# Swapping side chains on a minibinder against proteic killer suppression protein

The surface this binder covers on proteic killer suppression protein is mostly helical and rich in arginine, with leucines, tyrosines, glutamates and a histidine mixed in. All structures and binding outcomes here come from computation, and none has been measured.

Target: MIISITHKGLRQFWENDDPSLLPTAYIEKIRRILYLLNHQSPLRELQLLRRYRLHRLTGNLEDYWSLHITPNYRIIFRIVDDDVHLVNFLDYHNKKSKL

Starting binder, 75 residues: QDDEEEVALEVAFLKFANENLTAEQKEAGMEVLKNPKLNTEKSLFKAYEEFAEKMGLDKEETIKKIKEFAKEFAQ

The two are predicted to dock like this:
């Protein structure tokens, strides 16, 4: 279940159905990811969806998981006992390195 | 390659399983999604029909519900 969201655009989308701070072309993808993150067994279900490329991060983002949306967009989060924390949306559109 | 339609159908199937299936049937459904050859709309719907038949479910009703769930994310 989603406990906290650190990204303002994701938070207003999740709480108020306001997608105005998110990329319009990917609202359906983001909604599906948020649905699965709020479910009973997020990691088990997300792992089945090979196109999201669920994996753990290292270094300063140790303890985070990453989901691939597009080459430029990621959703990352922490998870404890199926509770999802610190959900963030990363936009690498104008950056060289991606997670 | 944009896989959005296939992912939409996979998430819709998981939503269908969570809302309509027993825990045992859901586990069988999750095994269906492990097959990497299910990578088109046609192959996914064929697998969902075969799954519904195997579980004793109405195939047409199952496909209809999955399609309805796929549309819910488009809003």
């Amino acid at each position: 279940m989603i406990i906290s969201i650190t990204h303002k655009g994701l938070r207003q989308f999740w709480e108020n159905d306001d997608p105005s701070l998110l990329p319009t072309a990917y609202i359906e993808k983001i909604r599906r990811i948020l649905y699965l993150l709020n479910h009973q067994s997020p990691l088990r279900e997300l792992q089945l969806l090979r196109r999201y490329r669920l994996h753990r991060l290292t270094g300063n983002l140790e303890d985070y998981w990453s989901l691939h949306i597009t080459p430029n967009y990621r959703i990352i989060f922490r998870i404890v006992d199926d509770d999802v924390h610190l959900v963030n949306f990363l936009d690498y559109h104008n950056k060289k390195s991606k997670l | 390659q944009d896989d959005e339609e296939e992912v939409a159908l996979e998430v819709a199937f998981l939503k269908f399983a969570n809302e309509n299936l027993t825990a045992e049937q859901k586990e069988a459904g999750m095994e269906v999604l492990k097959n990497p050859k299910l990578n088109t709309e046609k192959s996914l719907f064929k697998a969902y029909e075969e799954f519904a038949e195997k579980m004793g479910l109405d195939k047409e009703e199952t496909i209809k519900k999955i399609k309805e769930f796929a549309k819910e994310f488009a809003q």

The binder's first helix runs across target Arg32, Tyr35, Leu36 and Leu49. Its second helix meets target Arg44 and Leu48, and its C-terminal end lies by target Arg31. Each design modifies the running best, initially this starting binder.

## E4D+A74L

E4D+A74L is predicted to yield a looser binder. Binder Glu4 forms salt bridges with target Lys29 and Arg32, while the shorter Asp keeps only the Arg32 bridge. Binder Leu74 merely grazes target Glu28 and Arg32, which may be too little compensation.

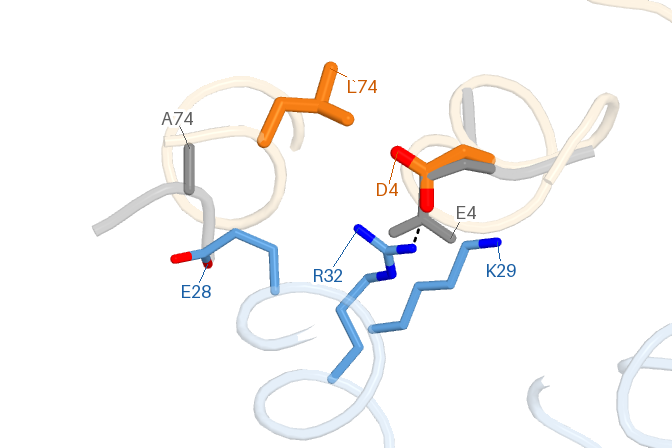
E4D+A74L near target Glu28, Lys29 and Arg32, with old side chains gray, new ones orange and target residues blue. In every panel, a dashed line is a polar contact in that particular model; only those that persist from model to model count as bonds in the text.

## N18H

Next comes N18H, which greatly enhances predicted binding. Binder Asn18 already hydrogen-bonds to target His39 and Glu45. His keeps those bonds, adds one to target Tyr35 and rests against all three side chains, although binder Lys26 loses its bridge to Glu45. A flat ring that can donate and accept hydrogen bonds seems well suited here. This becomes the running best.

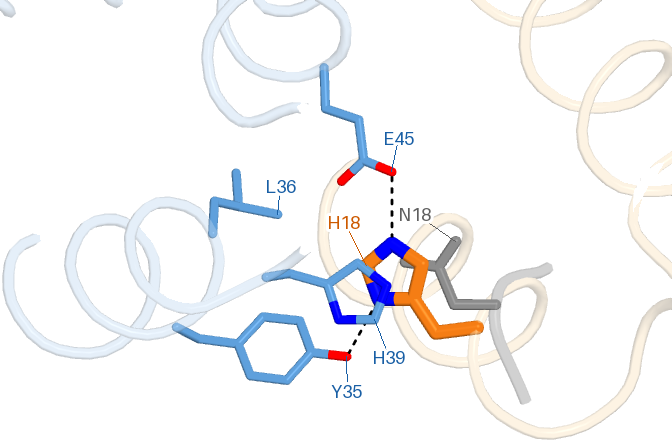
N18H beside target Tyr35, Leu36, His39 and Glu45.

## E4D+N35D

E4D+N35D is expected to weaken the complex greatly. Binder Asp4 again gives up the bridge to target Lys29. Binder loop position 35 makes no lasting target contact as Asn or Asp, yet binder His18 loses its hydrogen bonds to target Tyr35 and His39.

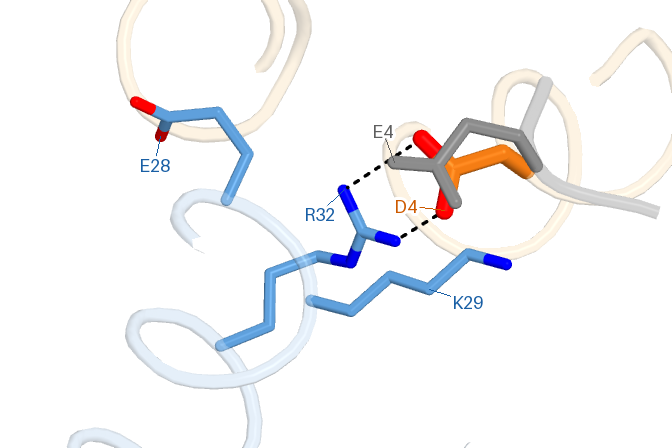
E4D with target Glu28, Lys29 and Arg32.

## E4D+E10D

Predicted binding for E4D+E10D is far below the running best. Binder Glu10 had rested on target Leu49, and Glu4 had paired with target Lys29 and Arg32. Asp has less reach and favors helices less, but no reliable complex emerges to test either explanation.

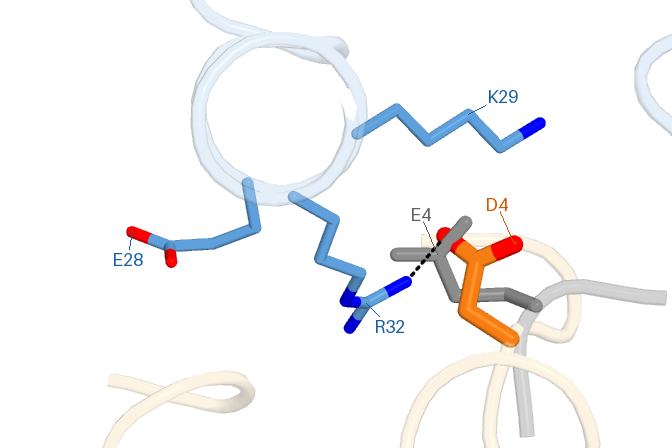
The E4D site and target Glu28, Lys29 and Arg32.

## N35D

Versus the running best, N35D is probably a much weaker binder. Neither side chain steadily touches the target, but binder His18 loses its bond to target Tyr35 and its packing against target Glu45. This swap alone could account for the E4D+N35D result. The effect looks indirect, and the contacts don't reveal its route.

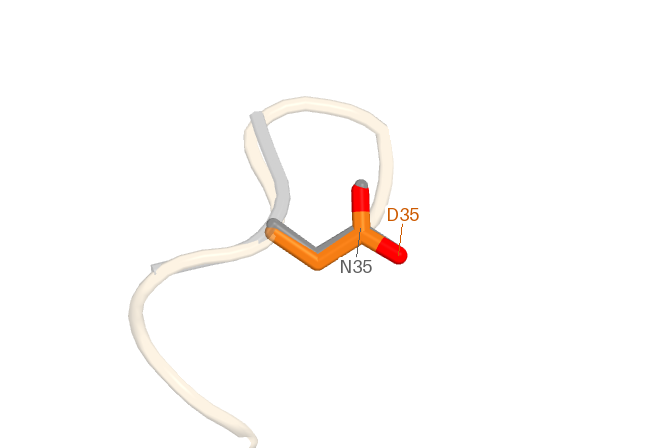
N35D, with no target residue near enough to draw.

## V7F+E27L

With V7F+E27L installed, the binder is predicted to be far inferior. Binder Val7 sits against target Arg51 and Tyr52, whereas the bulkier Phe trades Tyr52 for target Lys29. Binder Leu27 cannot replace Glu27's salt bridge to target Arg44. Either loss could matter.

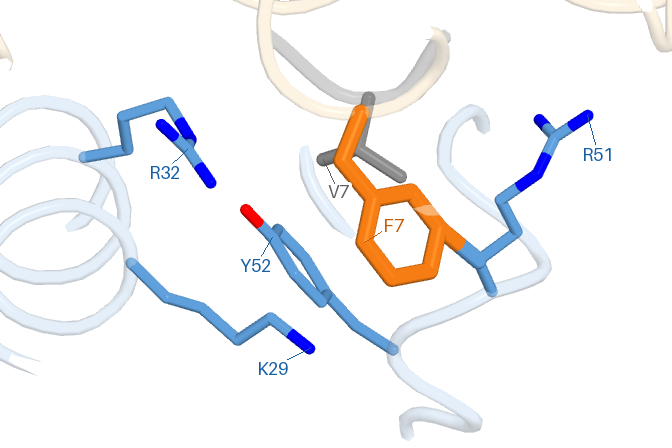
V7F among target Lys29, Arg32, Arg51 and Tyr52.

## E4D+F73E

E4D+F73E yields a much looser binder in the model. Binder Phe73 lies against target Arg31, Arg32 and Tyr35, and Glu there makes no lasting contact despite the nearby positive charges. Binder Asp4 bridges only to target Lys29, and binder Val11 leaves target Leu36. Losing the ring's broad nonpolar face plausibly contributes.

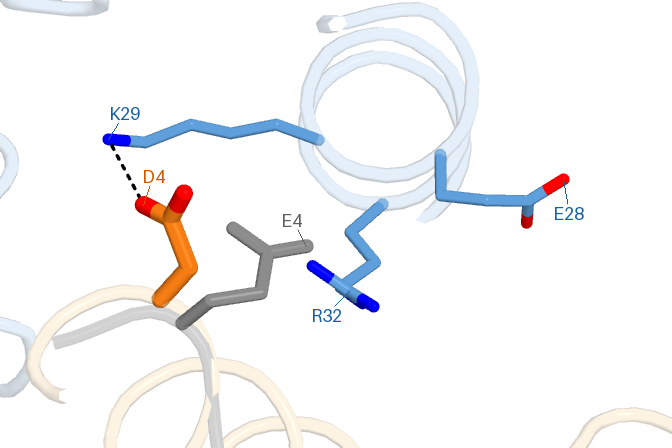
E4D alongside target Glu28, Lys29 and Arg32.

## V7E+F73V

Next is V7E+F73V, which leaves predicted binding about the same. Binder Glu7 retains Val's contacts, adds salt bridges to target Lys29 and Arg32, and hydrogen-bonds to target Tyr52. Binder Val73 touches only Arg32, giving up target Arg31 and Tyr35. Gains and losses may cancel, and the running best stays.

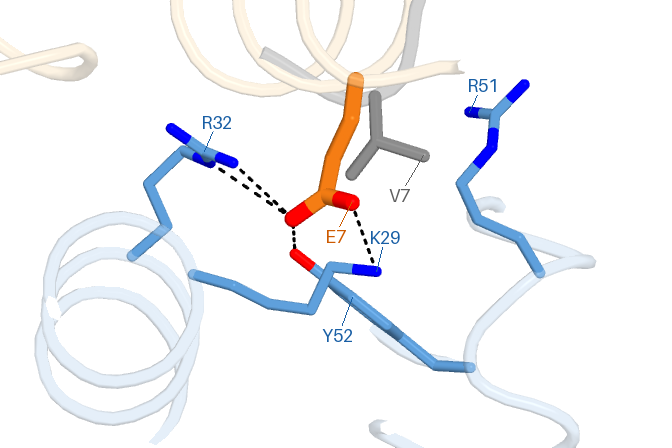
V7E with target Lys29, Arg32, Arg51 and Tyr52.

## H18K+M30Q

H18K+M30Q is expected to weaken the complex severely. It replaces the binder's His18 ring with a flexible cation and makes binder position 30 polar, where Met had touched target Arg44, Glu45 and Leu48. The variant has no dependable placement, so its contacts cannot be read.

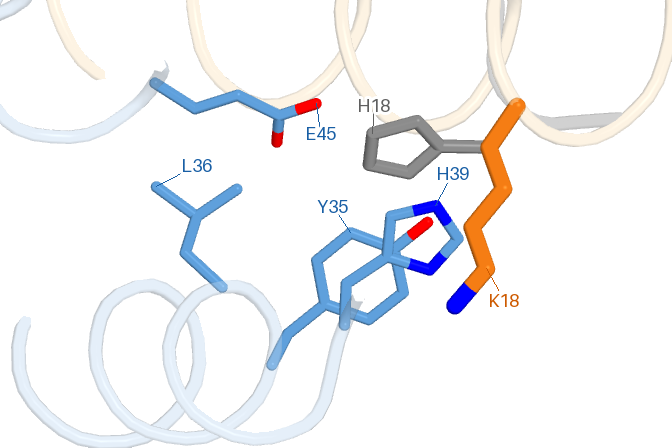
H18K laid onto the earlier design's pose, by target Tyr35, Leu36, His39 and Glu45.

## E4D+M30L

Predicted binding for E4D+M30L is higher than for the running best. Binder Leu30 keeps Met's contacts with target Arg44 and Leu48 but leaves target Glu45, which regains its bridge to binder Lys26. Binder Leu14 reaches target Leu49, while Asp4 bridges only to target Lys29. Leu may fit more neatly, though neither swap is tested alone. Both carry forward.

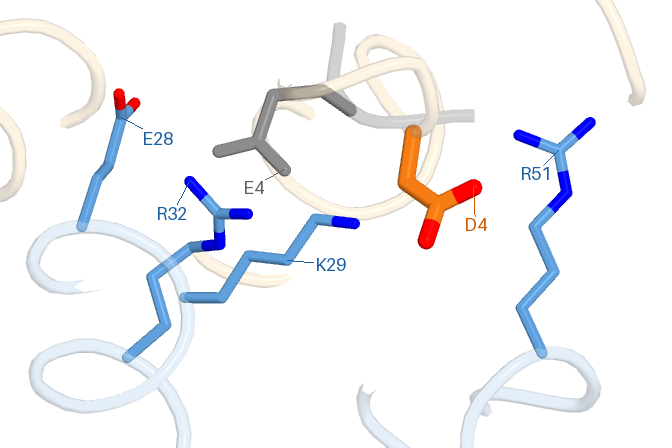
E4D near target Glu28, Lys29, Arg32 and Arg51.

## H18K+A74L

Versus the new running best, H18K+A74L probably binds far more weakly. Binder Ala74 had touched target Glu28, and His18 had bonded to target Tyr35, His39 and Glu45. Again the model cannot place the binder reliably. H18K is common to both this design and H18K+M30Q, making the lost ring a suspect.

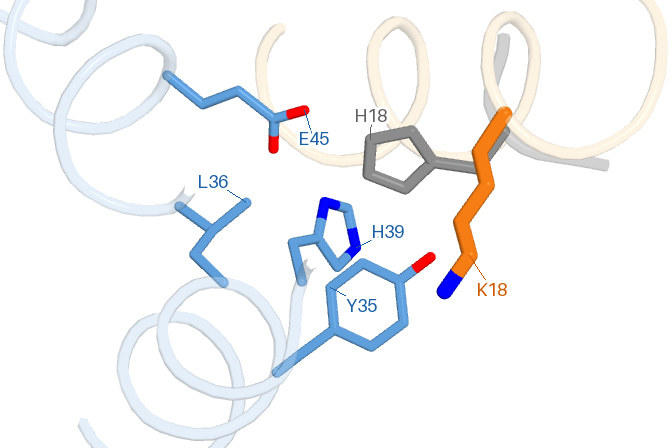
H18K and target Tyr35, Leu36, His39 and Glu45.

## Q1Y+H18Q

With Q1Y+H18Q installed, the binder is expected to be much inferior. Binder Gln1 only brushed target Lys29, and Tyr finds no steady partner. Binder Gln18 touches target His39 and bonds to target Gln40, but loses all of histidine's original hydrogen bonds. Polarity alone seems insufficient here.

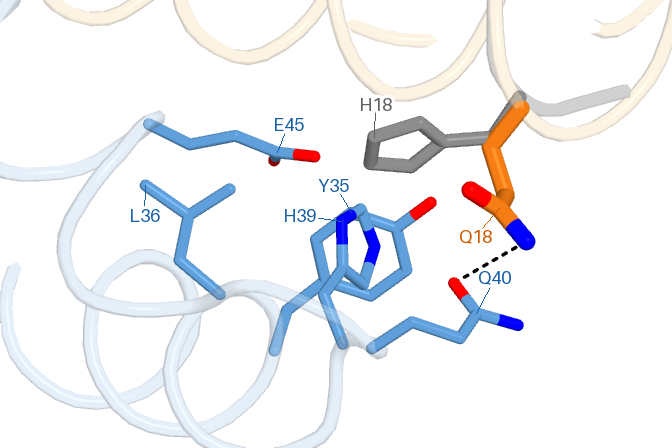
H18Q with target Tyr35, Leu36, His39, Gln40 and Glu45.

## D2M+E10M

D2M+E10M is predicted to yield a far looser binder. Binder Met2 gains a backbone hydrogen bond to target Arg51, and Met10 touches target Leu49 as Glu did. However, binder Leu14 loses Leu49 and His18 loses its bond to target Tyr35. Removing two negative charges may also hurt against so basic a surface.

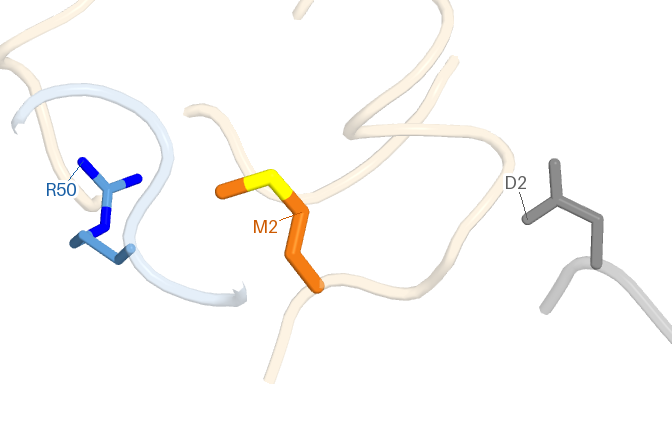
D2M near target Arg50, with the old binder laid onto the new pose.

## V7I+L33A

V7I+L33A sharply diminishes predicted binding. Ile adds bulk where binder Val7 meets target Arg51 and Tyr52, while Ala removes most of the binder side chain that touched target Leu48. No trustworthy complex results, so the cause stays uncertain.

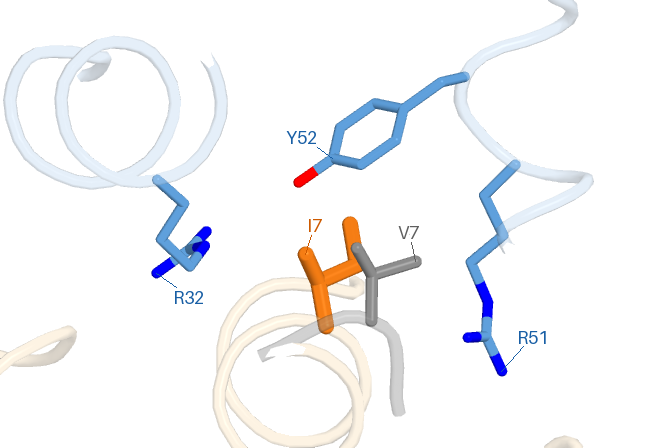
V7I by target Arg32, Arg51 and Tyr52.

## D3H+K26Y

D3H+K26Y is expected to strengthen the complex. Binder His3 rests against target Arg51, which Asp only grazed in the running best. Binder Tyr26 hydrogen-bonds to target Glu45 in place of lysine's salt bridge. Binder Leu33 and Pro36 also engage target Arg50, though Asp4 loses its bridge to target Lys29. The wider contact may explain the gain, and both swaps carry forward.

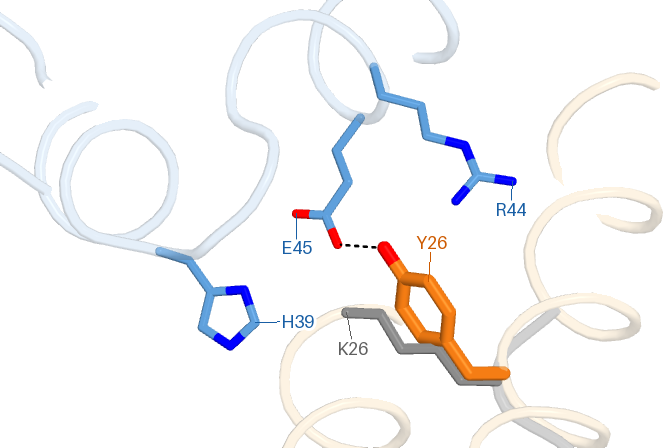
K26Y beside target His39, Arg44 and Glu45.

## K15L

Predicted binding for K15L is far lower than for the running best. Binder Lys15 lies against target Tyr35, and with Leu the model finds no convincing docked arrangement. Lysine's long chain or its charge may suit that ring in a way that branched, neutral Leu does not.

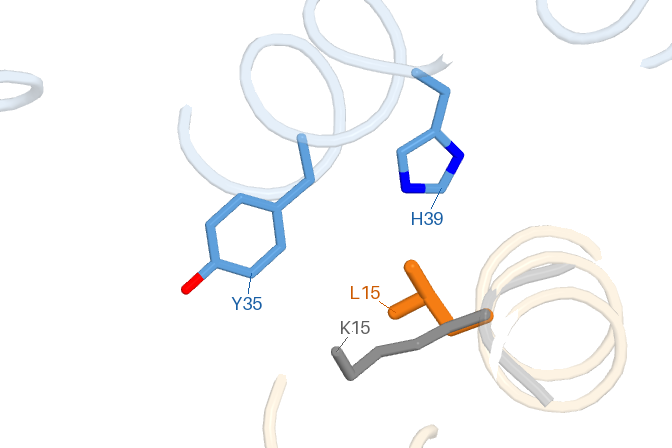
K15L next to target Tyr35 and His39.

## What this target wants from a binder

The overall best carries D3H+E4D+N18H+K26Y+M30L. Its interface is modelled with confidence, and it is predicted to bind far better than the start.

Final binder: QDHDEEVALEVAFLKFAHENLTAEQYEAGLEVLKNPKLNTEKSLFKAYEEFAEKMGLDKEETIKKIKEFAKEFAQ

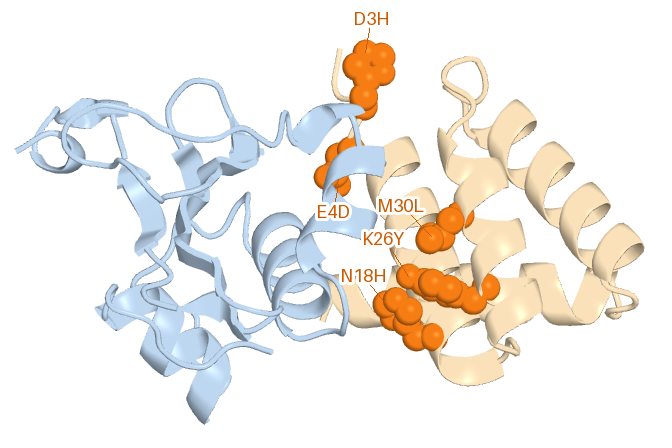
The whole final complex, with the target pale blue, the binder pale orange and side chains that differ from the start as orange spheres.

The predictions most clearly favor His at binder position 18, bonding to target Tyr35, His39 and Glu45. Single swaps also support keeping binder Lys15 and the loop residue Asn35.

On less direct evidence, they favor nonpolar binder residues at 11, 14, 30 and 33, covering target Leu36, Leu48 and Leu49. They also favor acids at binder positions 4 and 27, facing target Arg32 and Arg44, and Glu at 10. Binder His3 and Tyr26 help as a pair. Val7 with Phe73 suits the target's arginines and tyrosines, though Glu7 with Val73 does about as well.

The predictions argue against Leu at binder position 15 and Asp at 35. Designs with Lys or Gln at 18, larger hydrophobes at 7, Ala at 33 or Glu at 73 also fare poorly, although each includes another swap.